The target is a NifB/NifX family molybdenum-iron cluster-binding protein from Methanomicrobiales.

Target sequence: MSGSGENGTRRVAIAVDGNGVSSHFGHCEKFTVYHIRNREIFHHEIILNPGHEPGKLPRLLASCGVTDILAGGMGMKAVQLFEEQGIHVMCGITGPVDQVIRAFCEDRITAGESTCHHLGCDE

Starting minibinder sequence: SNYREAFVRKSYEVLEKYRNSSFEELYDALFALAKEFAKENGMSEEEFLELLQLLSEVFEELRKLR

Folding the sequences together gives this model.
Amino acid sequence: MSGSGENGTRRVAIAVDGNGVSSHFGHCEKFTVYHIRNREIFHHEIILNPGHEPGKLPRLLASCGVTDILAGGMGMKAVQLFEEQGIHVMCGITGPVDQVIRAFCEDRITAGESTCHHLGCDE
Amino acid sequence: SNYREAFVRKSYEVLEKYRNSSFEELYDALFALAKEFAKENGMSEEEFLELLQLLSEVFEELRKLR
């Protein structure tokens, strides 16, 4: 169920380092905010990370109309602060940013790859 | 770490329940499980970040099963 976004528009922020999703949202170089409607990106913008200050990033991204945040990781307090702003949180996300956002639009969320011997994978 | 096997086991229960849901819905259910798991086990920030890595691994495996 969509809890926000007018006319089905989502504004998805990805925490970025280089060309990949950052491992921690608070220390990333920037956020790329994708505007998505009908599973298509029609606009994007970049927000440079202003630096470390507790609570600042969730409020900043909310003020920009962000509806979703994707990152490799964030602490429990940050998750809480995003959710208090009504922002959908997805963590454990890795990979090239352009591939990640495309997968998100197509409901093919791809989490990062790591060694998975515990699950008995033969891959 | 002993929590990894417990988390994986509970994740397969989530897959069964969300078998016909969107991948986003499946992911959200796993993330909710991870948050509950972290709270129940009093996980530190570092442990929670490790759990999120496990979440990614588990999600990839469950995605393949669908």
């Amino acid at each position: 169920m969509s809890g926000s976004g007018e006319n089905g528009t989502r504004r998805v922020a990805i925490a970025v380092d280089g060309n990949g999703v950052s491992s921690h949202f608070g220390h990333c170089e920037k956020f790329t905010v994708y505007h998505i409607r009908n599973r298509e990106i029609f606009h994007h913008e970049i927000i440079l990370n202003p630096g470390h200050e507790p609570g600042k990033l969730p409020r900043l991204l909310a003020s920009c109309g962000v509806t979703d945040i994707l990152a490799g990781g964030m602490g429990m307090k940050a998750v809480q602060l995003f959710e208090e702003q009504g922002i959908h949180v997805m963590c454990g996300i890795t990979g090239p940013v352009d591939q990640v956002i495309r997968a998100f639009c197509e409901d093919r969320i791809t989490a990062g790859e790591s060694t998975c011997h515990h699950l008995g994978c033969d891959e | 770490s002993n929590y990894r096997e417990a988390f994986v086991r509970k994740s397969y229960e989530v897959l069964e329940k969300y078998r016909n849901s969107s991948f986003e819905e499946l992911y959200d259910a796993l993330f909710a499980l991870a948050k509950e798991f972290a709270k129940e086990n009093g996980m530190s920030e570092e442990e929670f970040l490790e759990l999120l890595q496990l979440l990614s691994e588990v999600f990839e495996e469950l995605r393949k099963l669908r």

All structures and effects on binding described here are computed predictions, not measurements.

## Design 1: p.Leu26Phe

Binder Leu26, in helix 2, makes no steady contact with the target. What does an aromatic ring do here?

Result: The mutation is predicted to strengthen binding and is kept. Phe26 has no steady target contact either, but binder Phe48 now reaches target Val79. The effect may be indirect, through packing within the binder.

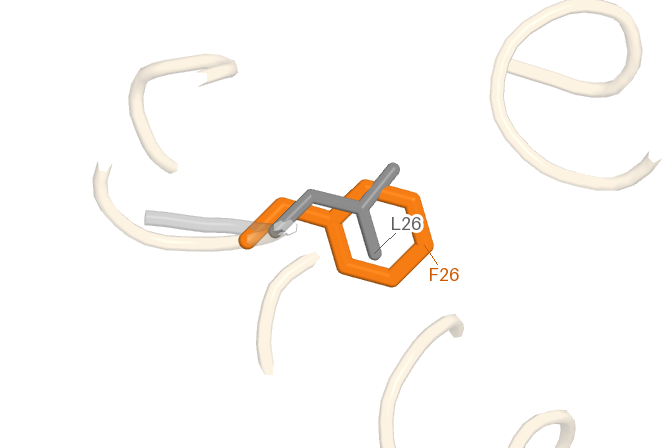
Close-up of p.Leu26Phe, with the old side chain gray and the new one orange; target residues, blue in other close-ups, are too distant to appear. These views use one predicted model apiece and draw its polar contacts as dashes; some don't hold up in repeat predictions, and the text doesn't count them.

## Design 2: p.Glu50Leu

Binder Glu50, in helix 3, has no regular partner on the target. What happens when hydrophobic leucine replaces it?

Result: Predicted affinity is far lower, and the mutation is dropped. The binder can no longer be placed reliably, which the contacts do not explain.

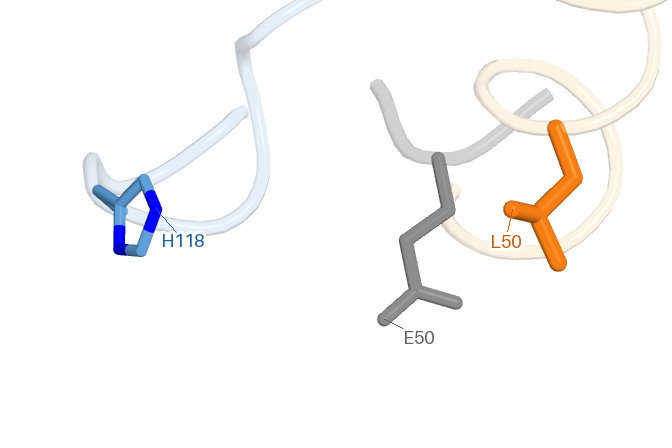
The p.Glu50Leu site with target His118.

## Design 3: p.Gln53Tyr

Binder Gln53, a turn further along helix 3, also lacks a lasting target contact. How does a bulky tyrosine fare?

Result: The modelled interface deteriorates sharply, with no dependable binding arrangement, so Gln53 stays. The rigid ring may be hard to accommodate near the target.

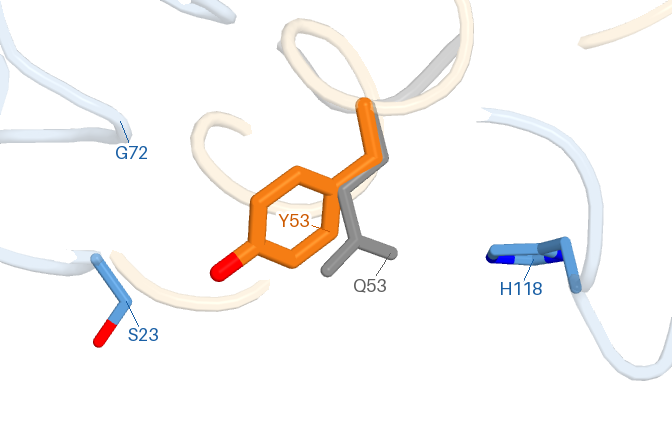
The p.Gln53Tyr variant laid onto the earlier pose, with target Ser23, Gly72 and His118.

## Design 4: p.Phe23Ile

Binder Phe23, in helix 2, rests against target Asp107 and forms a backbone hydrogen bond with it. What does a smaller, branched side chain change?

Result: This design is superior by the score, and Ile23 is carried forward. Both Asp107 contacts persist, and binder Arg63 now meets target Thr110. Compact isoleucine may let the helix settle more comfortably.

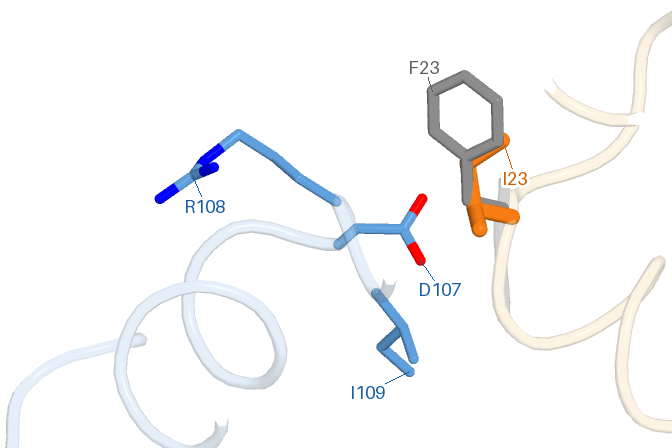
The p.Phe23Ile site with target Asp107, Arg108 and Ile109.

## Design 5: p.Phe48Trp/p.Phe59Met

In binder helix 3, Phe48 lies against target Gly75, Met76 and Val79, and Phe59 against target Ile109 and Thr110. What follows from enlarging one ring and swapping the other for a flexible chain?

Result: The modelled interface improves, and both mutations are kept. Trp48 still covers Gly75 and Met76 and adds a hydrogen bond to the backbone of target Met74, made possible by its indole NH. Met59 touches target Gly92 and Ile93. The binder shifts: its Ile23 reaches target Ala103 and Phe104, while its Glu24 leaves target His88 and the like-charged Asp107 for Phe104. This design alone cannot divide the credit between the mutations.

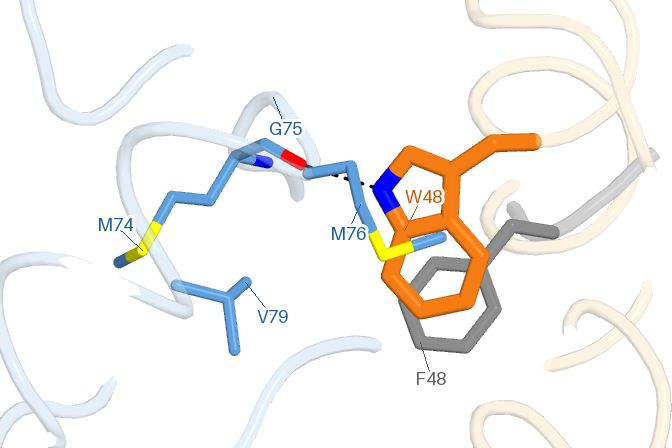
The p.Phe48Trp site with target Met74, Gly75, Met76 and Val79.

## Design 6: p.Tyr27Glu

Binder Tyr27, in helix 2, now leans on target Ile93 and Phe104. What is the effect of glutamate here?

Result: The mutation is predicted to be strongly deleterious and is discarded. No reliable complex emerges, probably because a charge replaces an aromatic ring against a hydrophobic patch.

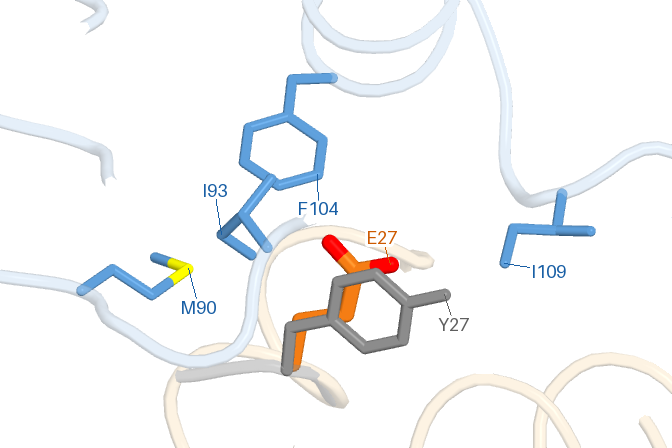
The p.Tyr27Glu variant laid onto the earlier pose, with target Met90, Ile93, Phe104 and Ile109.

## Design 7: p.Trp48Phe

Binder Trp48 hydrogen-bonds to the backbone of target Met74 and covers Gly75 and Met76. What happens if phenylalanine returns while binder Met59 stays?

Result: Predicted affinity is much lower, so Trp48 remains. Phe48 still touches Gly75 and Met76 but cannot form the hydrogen bond, and binder Ile23 and Tyr27 both lose target Phe104. This isolates a contribution from tryptophan, whose bond may help orient the whole binder.

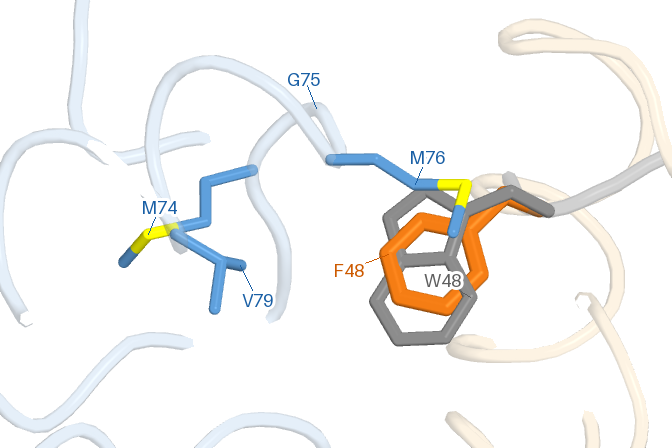
The p.Trp48Phe site with target Met74, Gly75, Met76 and Val79.

## Design 8: p.Ile23Met

Binder Ile23 sits against target Ala103 and Phe104. How does longer, unbranched methionine compare?

Result: It is inferior by the score and is not kept. The binder shifts, Met23 contacts target Asp107 instead, and binder Tyr27 loses Phe104. This patch seems to need a particular shape as well as hydrophobicity.

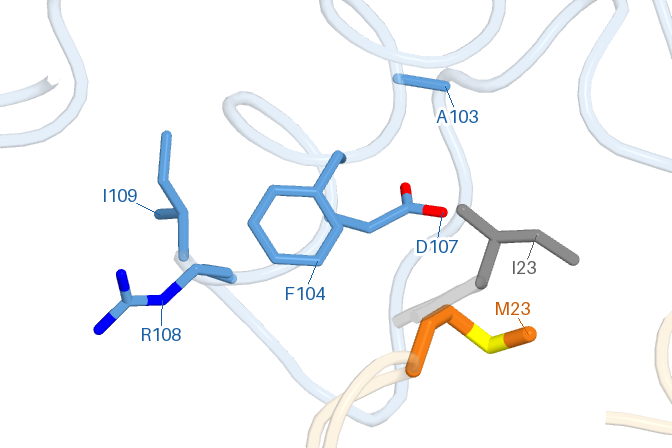
The p.Ile23Met site with target Ala103, Phe104, Asp107, Arg108 and Ile109.

## Design 9: p.Leu55Glu

Binder Leu55, in helix 3, lies over target Gly92. What does an acidic side chain do there?

Result: It is predicted to weaken binding greatly, and Leu55 is retained. The binder's placement becomes uncertain. A carboxylate pressed against this glycine would probably shed water without gaining a compensating partner.

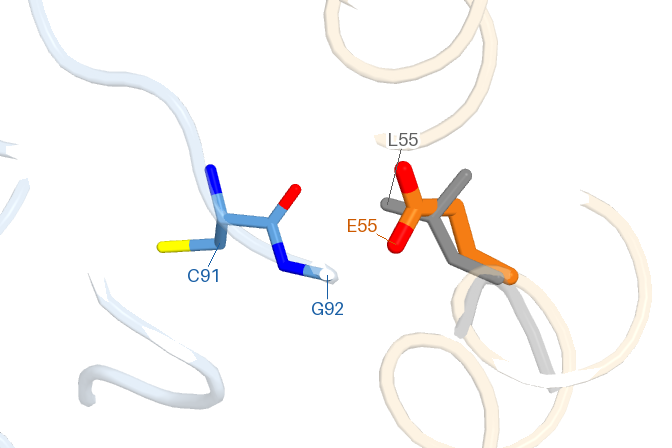
The p.Leu55Glu variant laid onto the earlier pose, with target Cys91 and Gly92.

## Design 10: p.Ile23Phe

Binder Ile23 has touched target Ala103 and Phe104 since the shift in design 5. How does the original phenylalanine fare in this setting?

Result: The modelled interface deteriorates, so Ile23 stays. The binder moves, placing Phe23 against target Asp107 and Ile109, while binder Tyr27 trades target Ile93 and Phe104 for Met90 and the Cys91 backbone. Like methionine, phenylalanine seems to fit less well than compact isoleucine.

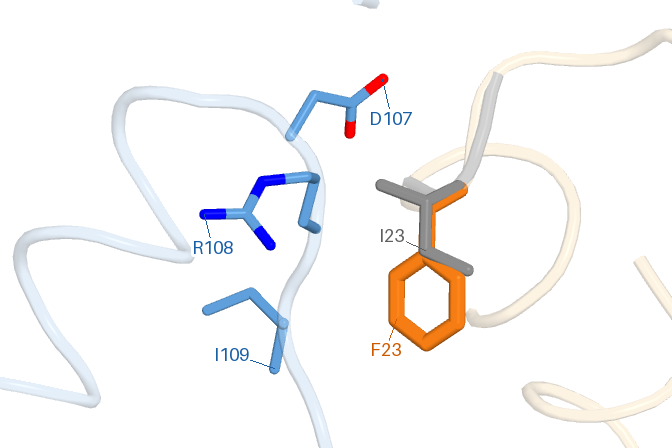
The p.Ile23Phe site with target Asp107, Arg108 and Ile109, the old binder laid onto the new pose.

## Design 11: p.Met59Leu

Binder Met59 contacts target Gly92 and Ile93. What changes with a branched side chain of similar size?

Result: Predicted affinity is lower, and Met59 is retained. Leu59 only grazes target Cys91 and Gly92, and the binder shifts, taking its Ile23 and Tyr27 off target Phe104. Methionine's flexible reach may suit this loop better.

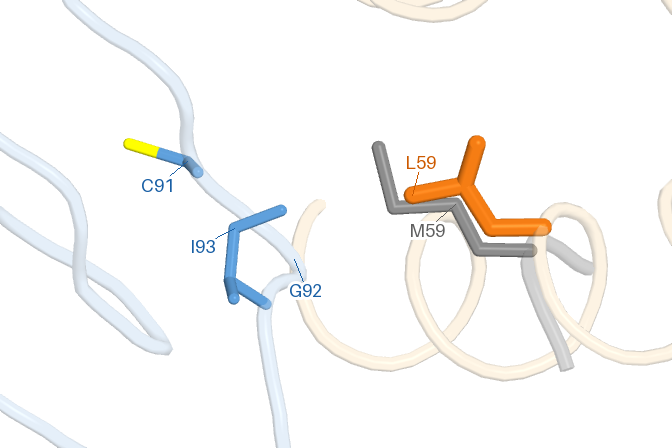
The p.Met59Leu site with target Cys91, Gly92 and Ile93.

## Design 12: p.Arg66Tyr

Arg66, the binder's last residue, has no steady target contact in the best design so far. What does tyrosine do at this end?

Result: The mutation is predicted to be deleterious and is dropped. Tyr66 finds no steady partner either, and binder Phe31 gains a contact with target Val79. These contacts do not account for the outcome.

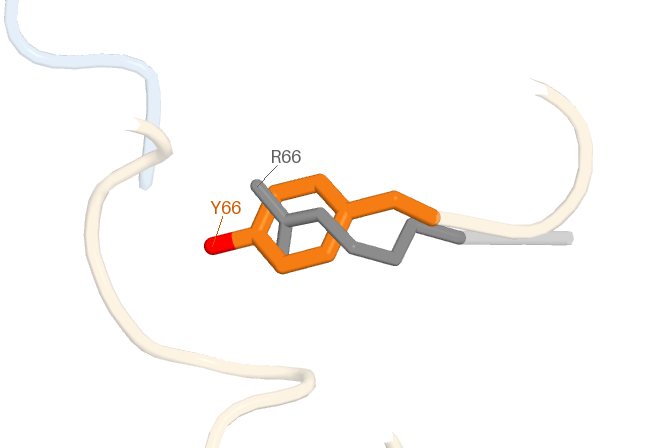
The p.Arg66Tyr site, the old binder laid onto the new pose, with no target residue near enough to draw.

## Design 13: p.Asn20His/p.Leu55Tyr

Binder Asn20 lies in a loop with no lasting target contact, while binder Leu55 covers target Gly92. What happens with rings at both positions?

Result: The pair is predicted to weaken binding, and neither is kept. His20 remains unengaged, Tyr55 meets target Cys91, and the binder shifts so that its Ile23 loses target Ala103 and Phe104. Tyrosine's bulk could cause this movement, but the two effects cannot be separated.

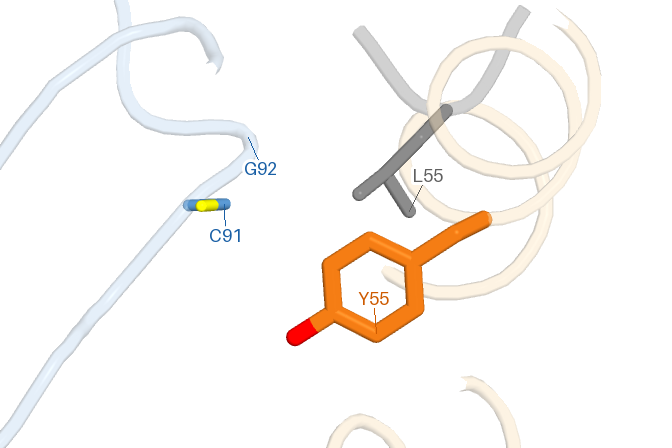
The p.Leu55Tyr site with target Cys91 and Gly92.

## Design 14: p.Trp48Tyr

Binder Trp48 rests on target Gly75 and Met76 and bonds to the Met74 backbone. How does tyrosine, another aromatic hydrogen-bond donor, compare?

Result: It is far inferior by the score, with no trustworthy placement of the binder, so Trp48 stays. Together with design 7, this suggests that the site needs the indole's shape and the position of its donor.

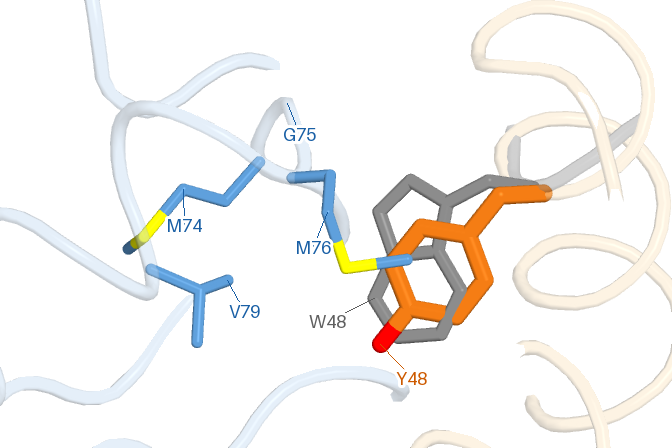
The p.Trp48Tyr variant laid onto the earlier pose, with target Met74, Gly75, Met76 and Val79.

## Design 15: p.Ser56Arg

Binder Ser56, in helix 3, touches target Gly92 and hydrogen-bonds to its backbone. What does a long, positively charged side chain do here?

Result: Predicted affinity is higher, and Arg56 joins the best design so far. It still touches Gly92, also reaches target Gly72 and Thr94, and hydrogen-bonds to the Gly72 backbone instead. Binder Arg19 gains a backbone hydrogen bond with target Arg108, and binder Arg66 a salt bridge with target Asp107, although binder Met59 loses target Ile93. Arginine probably helps by spanning two target loops.

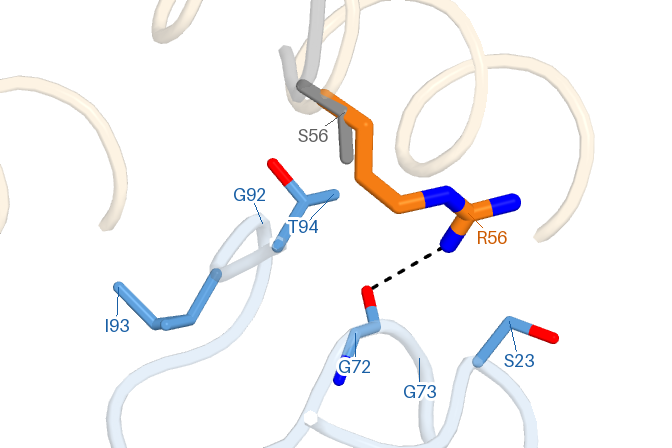
The p.Ser56Arg site with target Ser23, Gly72, Gly73, Gly92, Ile93 and Thr94.

## Design 16: p.Asn20Thr

Binder Asn20 now just brushes target Arg108. What difference does threonine make?

Result: The mutation is predicted to be roughly neutral and is not adopted. Thr20 touches Arg108 only lightly too, which likely explains the lack of effect.

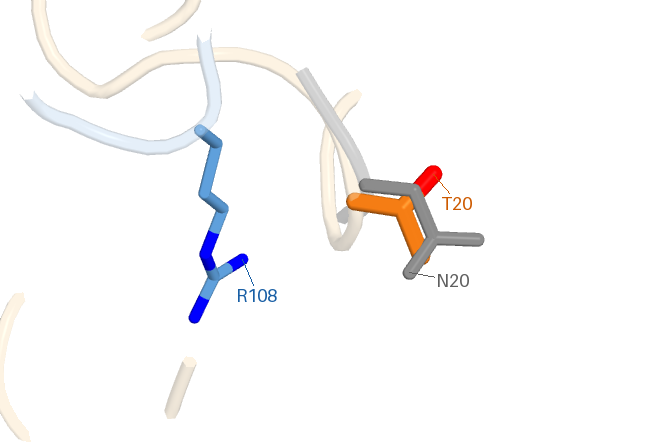
The p.Asn20Thr site with target Arg108.

## What this target wants from a binder

The overall best is design 15, carrying p.Phe23Ile/p.Leu26Phe/p.Phe48Trp/p.Ser56Arg/p.Phe59Met. Its predicted affinity is far higher than that of the starting design, and its interface is modelled with confidence.

Final sequence: SNYREAFVRKSYEVLEKYRNSSIEEFYDALFALAKEFAKENGMSEEEWLELLQLLREVMEELRKLR

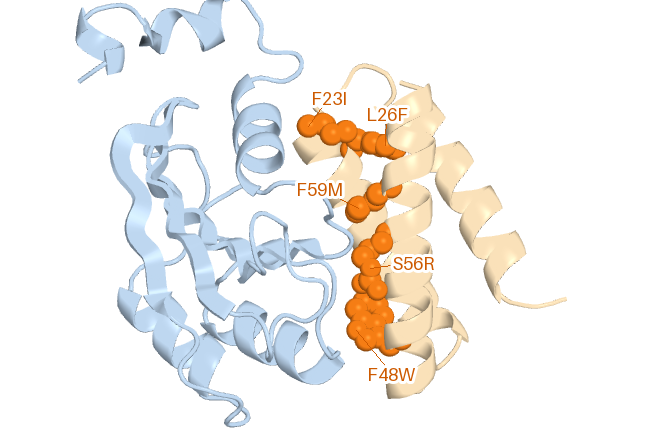
The whole final complex, with the target pale blue, the binder pale orange and side chains that differ from the start as orange spheres.

The predictions favor a helix 3 that fits the target's glycine-containing loops and hydrogen-bonds to their backbone. That means tryptophan at binder position 48 for target Met74 to Met76, arginine at 56 for target Gly72, and leucine at 55 and flexible methionine at 59 over target Gly92.

On helix 2, they favor compact isoleucine at 23 and aromatic tyrosine at 27 against the hydrophobic patch of target Ile93, Ala103 and Phe104, with phenylalanine at 26 apparently helping indirectly. Binder Phe31 and Leu52 flank target Cys91, and binder Glu24 and Lys35 form salt bridges with target Arg10 and Glu83, respectively, though these four positions are untested.

The predictions argue against glutamate at binder positions 27 or 55, smaller rings at 48, methionine or phenylalanine at 23, and leucine at 59. They also disfavor leucine at 50 and tyrosine at 53 or 66, so a residue with no steady target contact is not necessarily free to change.